# Mutating a nanobody against a phage connector protein

The target is a phage gp6-like head-tail connector protein.

Target sequence: MDEHKLLKPFKERMRVFHDLDDDNLSLILKSSESALKGLLGFDLMDYESGKELIMERSRYVFNDCLELFYDSFKNEIARLAIEEMEREYESKNDSTI

Starting nanobody, numbered sequentially along the chain: EVQLLESGGGLVQPGGSLRLSCAASGFTLLNYRMSWVRQAPGKGPEWVSGIIVILDFTYYADSVKGRFTISRDNSKNTLYLQMNSLRAEDTAVYYCARVDVSPSGRSYHYRGQGTLVTVSS

Co-folded model of the target and the binder:
């Protein structure tokens, strides 16, 4: 299984200093990336805040707390979505796109 | 197959109200960010309102804030736009959209056929 690009920073955040769980952690990260990409409609890996959300969702999955993630990060998710919507329409200085 | 069917448009006087509906099929609203977009005759599309359904988070363009309300009924898989205090400037074809990801990784609005709203004396 290919290692997820966020595996190293995710392990550092989780304070995991061994390699025994690398396949499982990579699977969780891939699942989080896919779920957030589908929810929001853009690639979160292009944003530092998007990478943060992927790792935090993954931490909640790992700790069996996924149901709490969306309420906990509601504002961060919404802010990123608004930023991408504004980029797509590119008309912040008039009311038309 | 994914379908969005807008309805509820019509002719209304300034200051009036309309409620638009968007019946979604082929996907579950809960899993997506949804929006309303409008296009006035001879103009480019304008984003109106959005909702991240799982978060129950709604947001609005400044031009409609305080007058329009986006909502949904998950059991009917249907999105709504309540439009109050309508103005001539609100005249447009209104589209319901699911926000998808394009091949480039950027957002892309998958829209229905639209419903015409005309605000006129």

All structures and binding effects here are predictions from computer-modelled interfaces, not measurements.

## 1. S107Y

The binder's S107, in CDR3, hydrogen-bonds to the target's G41 backbone and, through its own backbone, to E84. Is there room for tyrosine?

The modelled interface deteriorates sharply, and the nanobody cannot be placed reliably. The ring probably overfills a space suited to a small polar group.

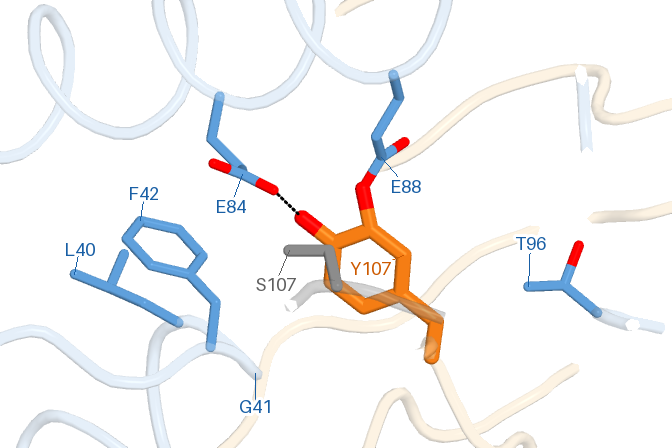
S107Y, with the old side chain gray, the new one orange, and target residues including G41, F42 and E84 blue. Only one of the repeated predictions is pictured each time, with dashes for its possible hydrogen bonds; the text goes by what most predictions agree on, which may be fewer bonds.

## 2. R33M

In CDR1, R33 hydrogen-bonds to the target's backbone at L39 and L40 and rests against A81. Can methionine, also long and flexible, stand in?

This mutation is expected to hurt badly, and no dependable binding arrangement emerges. Methionine lacks arginine's charge and side-chain hydrogen-bond donors, which may anchor the loop.

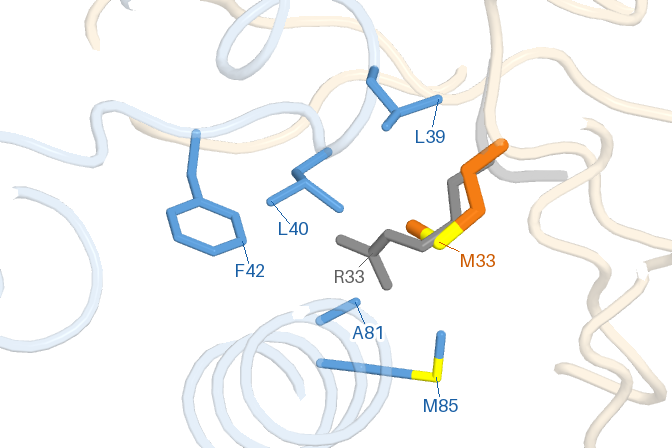
R33M beside target residues L39, L40 and A81.

## 3. Y59V

Y59 of CDR2 leans on the target's I82. Would a compact valine serve that hydrophobic neighbour?

The prediction is far worse, leaving the binder's placement uncertain. Valine is likely too short to replace the ring against the target helix.

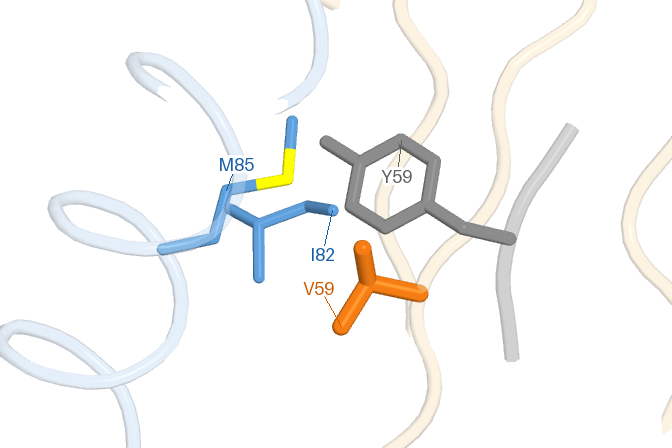
Y59V with target residues I82 and M85.

## 4. N31L

CDR1's N31 only grazes the target's G38 and L39. What does a hydrophobic leucine do here?

The modelled interface holds about level, so the parent sequence, the best so far, stays. Leucine grazes the same residues, suggesting it has little to bury against. Elsewhere, framework V37 meets the target's I97.

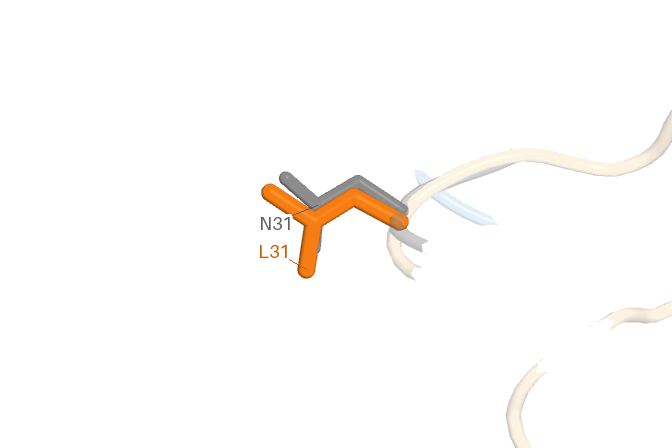
N31L, with no target residue near enough to draw.

## 5. V101I

V101 in CDR3 nestles against the target's K37, G41 and F42. What follows when isoleucine adds a carbon?

The mutation is expected to hurt. Isoleucine keeps those neighbours and also reaches D43, perhaps crowding the target loop. An extra contact need not mean a better fit.

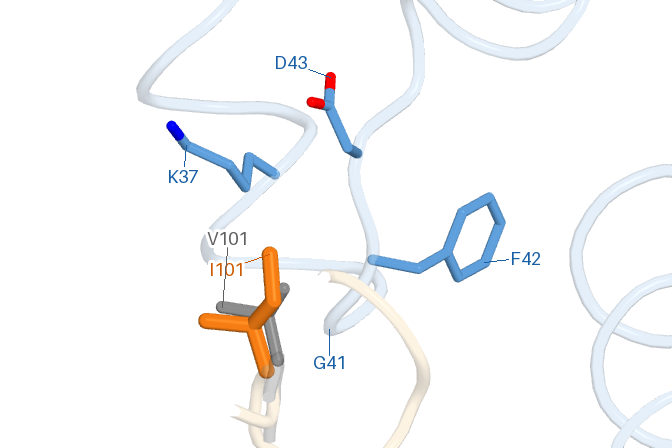
V101I among target residues K37, G41, F42 and D43.

## 6. I52R

CDR2's I52 lies against the target's L39. How does arginine fare in its place?

The modelled interface deteriorates severely, with no trustworthy placement of the binder. A long, charged side chain probably finds nothing in this nonpolar patch to repay the cost of shedding water.

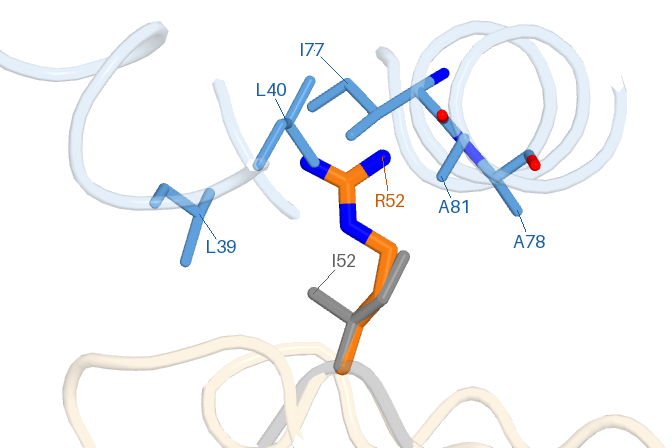
I52R laid onto the earlier design's pose, near target residues L39, L40 and I77.

## 7. I52V

Valine shares isoleucine's branching and hydrophobicity but has one carbon fewer. Can it do the job of the binder's I52 against the target's L39?

Even this is expected to hurt greatly. Valine still touches L39, but the binder's R33 and F57 lose the target's A81 and K74 respectively, while CDR3 gains contacts. Together, the two substitutions suggest that this position needs both nonpolar character and enough bulk.

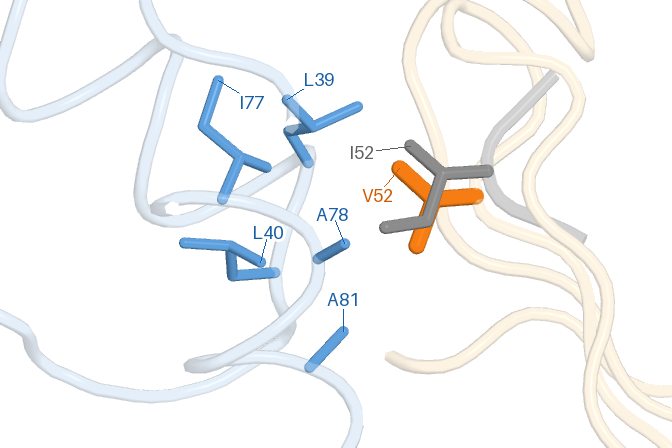
I52V near target residues L39, L40, I77 and A81.

## 8. I54L

I54, also in CDR2, contacts the target's L39 and Y70. Leucine has the same atoms, branched farther from the backbone. Does that matter?

It does: the modelled interface improves, and I54L enters the parent sequence. Leucine keeps both partners. The binder's R33 gains a salt bridge to the target's E84 and a hydrogen bond to A81's backbone, while binder S107 loses its bonds to target G41 and E84. Binder R106 also escapes the like charge of target R87. The new shape may let the whole nanobody settle more comfortably.

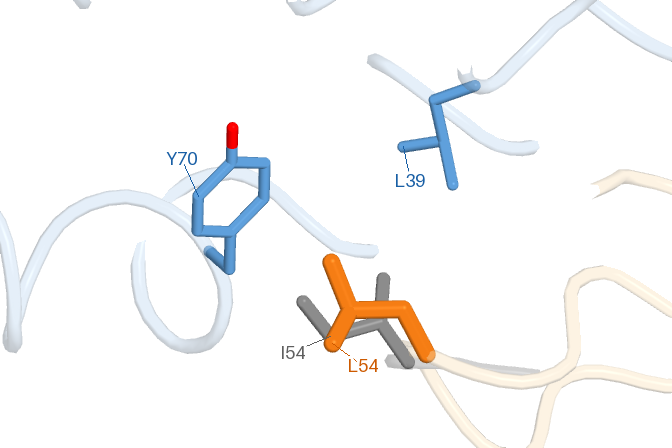
I54L against target residues L39 and Y70.

## 9. L55I

Next door, the binder's L55 touches the target's Y70, K74 and I77, and its backbone hydrogen-bonds to K74. What about the reverse swap here?

It is expected to help, and L55I joins I54L in the parent sequence. Isoleucine keeps those neighbours and adds A78, although the hydrogen bond disappears, as do binder R33's contacts with target A81. Branching nearer the backbone seems to suit this helical surface.

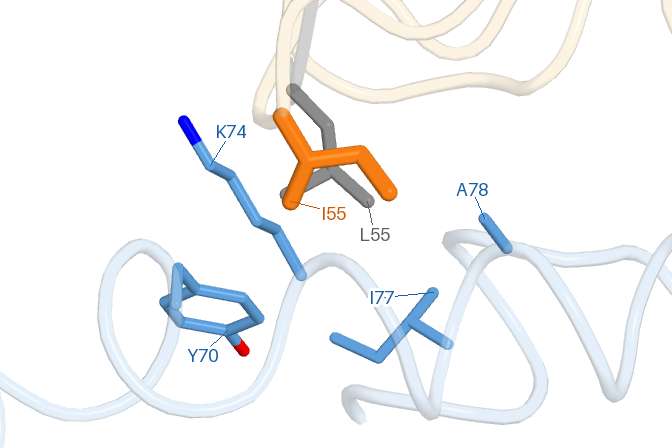
L55I against target residues Y70, K74, I77 and A78.

## 10. Y59T

The binder's Y59 now rests on the target's M85. Is threonine, with a hydroxyl but no ring, enough?

No, the modelled interface deteriorates steeply. Threonine still touches M85, but in CDR3, G105 loses its backbone bond to the target's D43 and R106 its salt bridge to E88. As with valine, the missing ring is the likely cause.

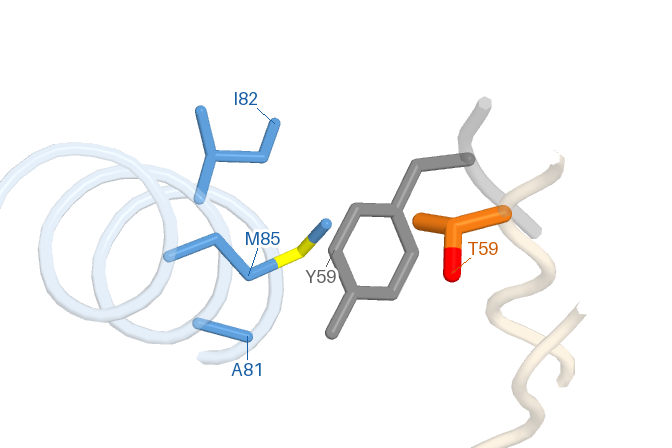
Y59T with target residues A81, I82 and M85.

## 11. G105Q

G105 in CDR3 makes a backbone-to-backbone hydrogen bond with the target's D43. What happens when it acquires a glutamine side chain?

The change is expected to hurt. The bond survives and glutamine adds contact with D43, so the contacts do not explain the result. Glycine's backbone freedom may matter.

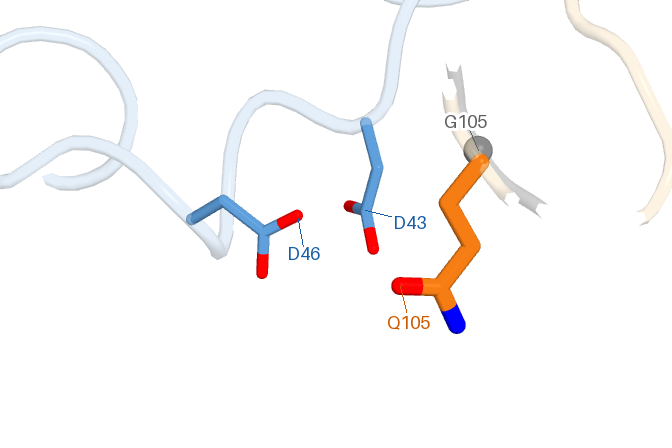
G105Q near target residues D43 and D46.

## 12. H109A

Near the end of CDR3, H109 touches the target's terminal I97. Can it be trimmed to alanine?

The predicted cost is large. Alanine makes no lasting target contact, and the binder's R33, G105 and R106 lose their links to the target's F42, D43 and E88 respectively. Histidine may brace the wider interface.

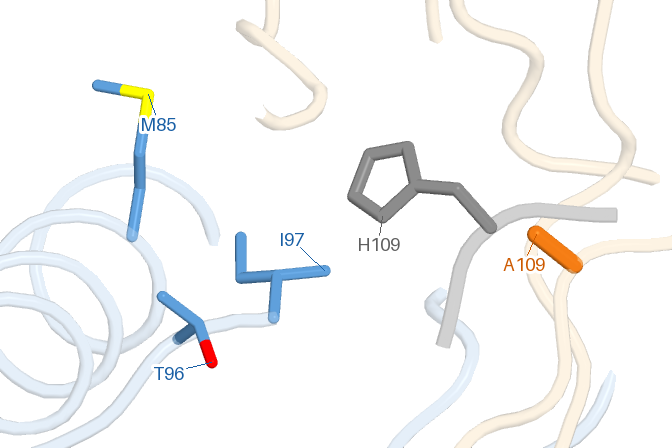
H109A with target residues M85, T96 and I97.

## 13. D100F

CDR3's D100 merely brushes the target's G41. Could phenylalanine make more of this position?

The modelled interface deteriorates markedly, and the binder shifts. The ring hardly reaches G41, while binder V101 trades its packing against target K37 and G41 for a backbone bond, and binder G105 loses its bond to target D43. Aspartate may help shape the loop.

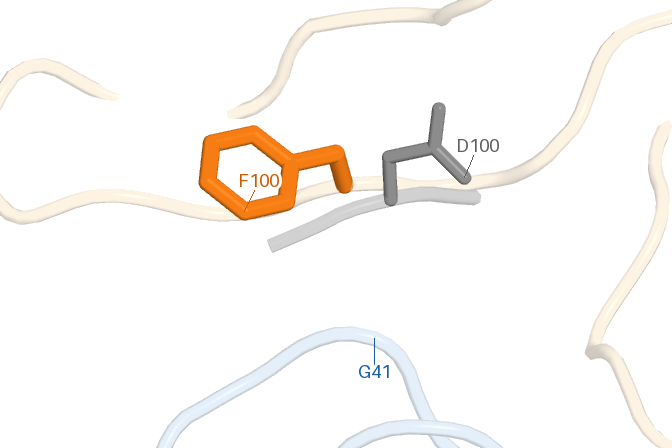
D100F beside target residue G41.

## 14. H109S

Return to the binder's H109 and its contact with the target's I97. Would a small but polar serine suffice?

Serine is also expected to hurt greatly. It holds no consistent target contact, framework P45 loses I97, and binder R33 and G105 again lose their links to target F42 and D43. Both replacements point to a need for histidine's size or shape.

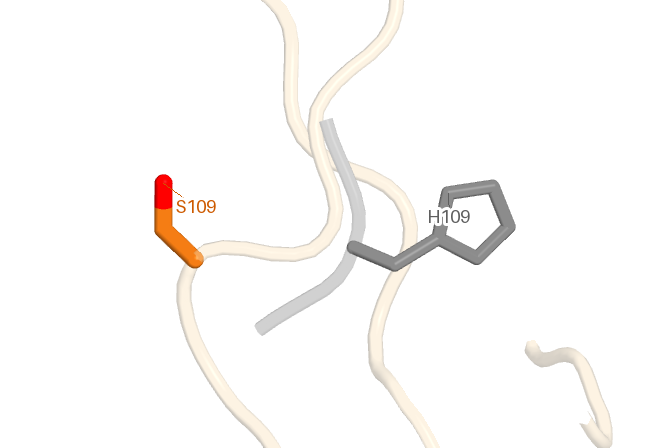
H109S, with the old binder laid onto the new pose and no target residue near enough to draw.

## 15. N31F

The binder's N31 still only skims the target's G38 and L39. What does an aromatic ring bring?

The modelled interface deteriorates. Phenylalanine engages no more closely, and binder R33 loses target F42 and E84. Binder R106 switches its salt bridge from target E88 to E84, approaching the positive R87. Since leucine is tolerated in the starting design, the ring's bulk may be responsible.

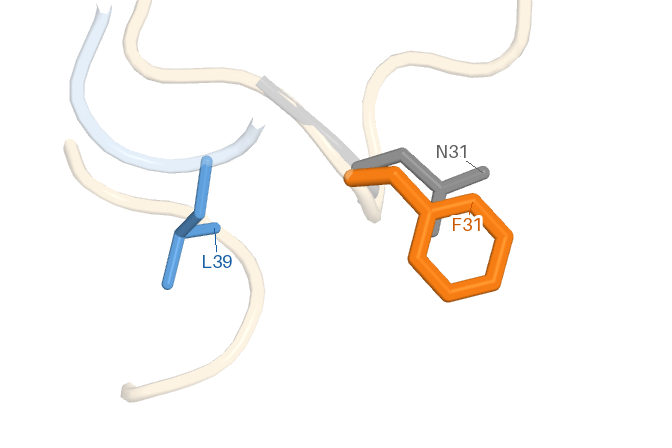
N31F beside target residue L39.

## 16. V101T

The binder's V101 sits against the target's K37, G41 and F42. What if threonine replaces one methyl group with a hydroxyl?

It is expected to make little difference, and the parent sequence keeps valine. Threonine preserves the contacts and hydrogen-bonds to the backbones of G41 and F42, perhaps just repaying the cost of burying its hydroxyl. Given the isoleucine result, size appears more important here than polarity.

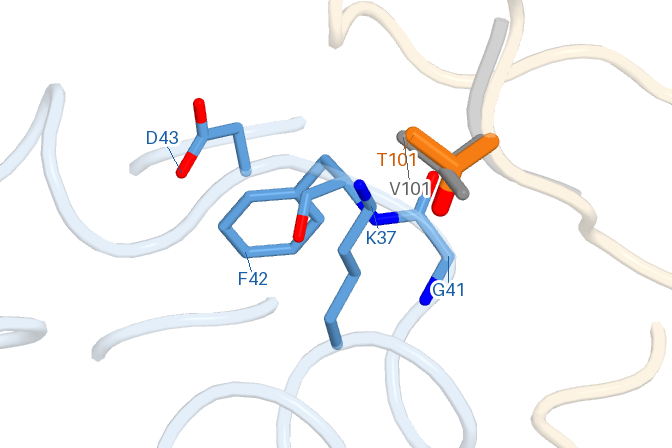
V101T among target residues K37, G41, F42 and D43.

## 17. S107N

In the parent sequence, S107 hydrogen-bonds to the target's E84. Can asparagine, another donor, take over?

The modelled interface deteriorates heavily. That bond remains, but binder G105 loses its bond to target D43, and binder R106 its links to target E88 and S91. Like tyrosine, asparagine is probably too large for this stretch of CDR3.

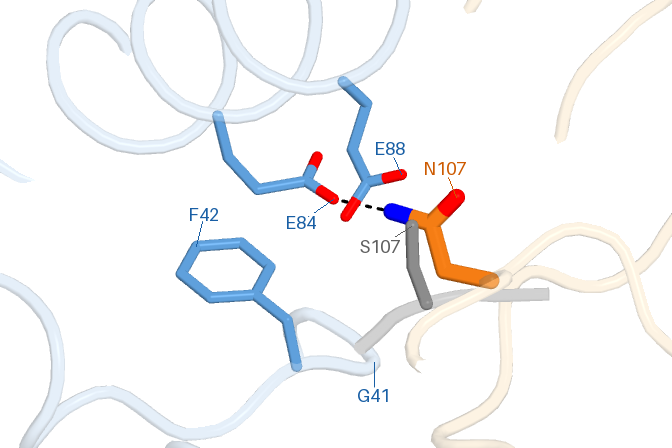
S107N with target residues G41, F42, E84 and E88.

## 18. F57L

CDR2's F57 covers the target's A78 and I82. Does it need to be aromatic, or will leucine do?

Leucine is expected to hurt. It contacts K74, I77 and A78 as the nanobody shifts, costing binder R33 its backbone bond to target L39 and binder L54 its contact with target Y70. The broad ring likely helps set the binder's position along the helix.

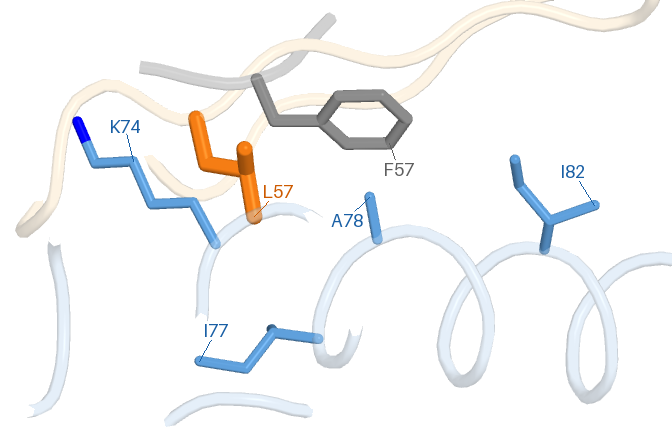
F57L with target residues K74, I77, A78 and I82.

## The final design and what the target wants

The best design carries I54L and L55I. Its interface is modelled with confidence and is predicted to be far better than the starting one.

Final sequence: EVQLLESGGGLVQPGGSLRLSCAASGFTLLNYRMSWVRQAPGKGPEWVSGIIVLIDFTYYADSVKGRFTISRDNSKNTLYLQMNSLRAEDTAVYYCARVDVSPSGRSYHYRGQGTLVTVSS

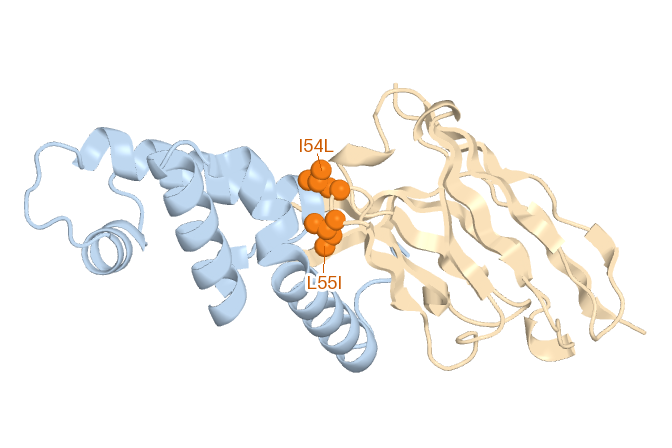
The final complex, with the target pale blue, the binder pale orange, and the I54L and L55I side chains as orange spheres.

The predictions favor a precisely shaped hydrophobic CDR2. The binder's I52 and L54 meet the target's L39, with L54 also reaching Y70, while binder I55 fits against target Y70, K74, I77 and A78. Aromatic rings at binder positions 57 and 59 cover the target's A78, I82 and M85, and framework W47 also meets M85.

Alongside that patch, they favor polar anchors: binder R33 for the target's L39 and L40 backbone and E84, binder R106 for target E88 and S91, and a small serine at binder position 107 for target E84. CDR3 also does best with valine or threonine at 101, glycine at 105 opposite the target's D43, and histidine at 109 against the target's I97.

In the binder, the predictions argue against replacing arginine with methionine at 33, putting arginine at 52, shrinking 52, 57, 59 or 109, enlarging 101, 105 or 107, and adding phenylalanine at 31 or 100. Both predicted gains come from changing how a hydrophobic side chain branches while keeping its size.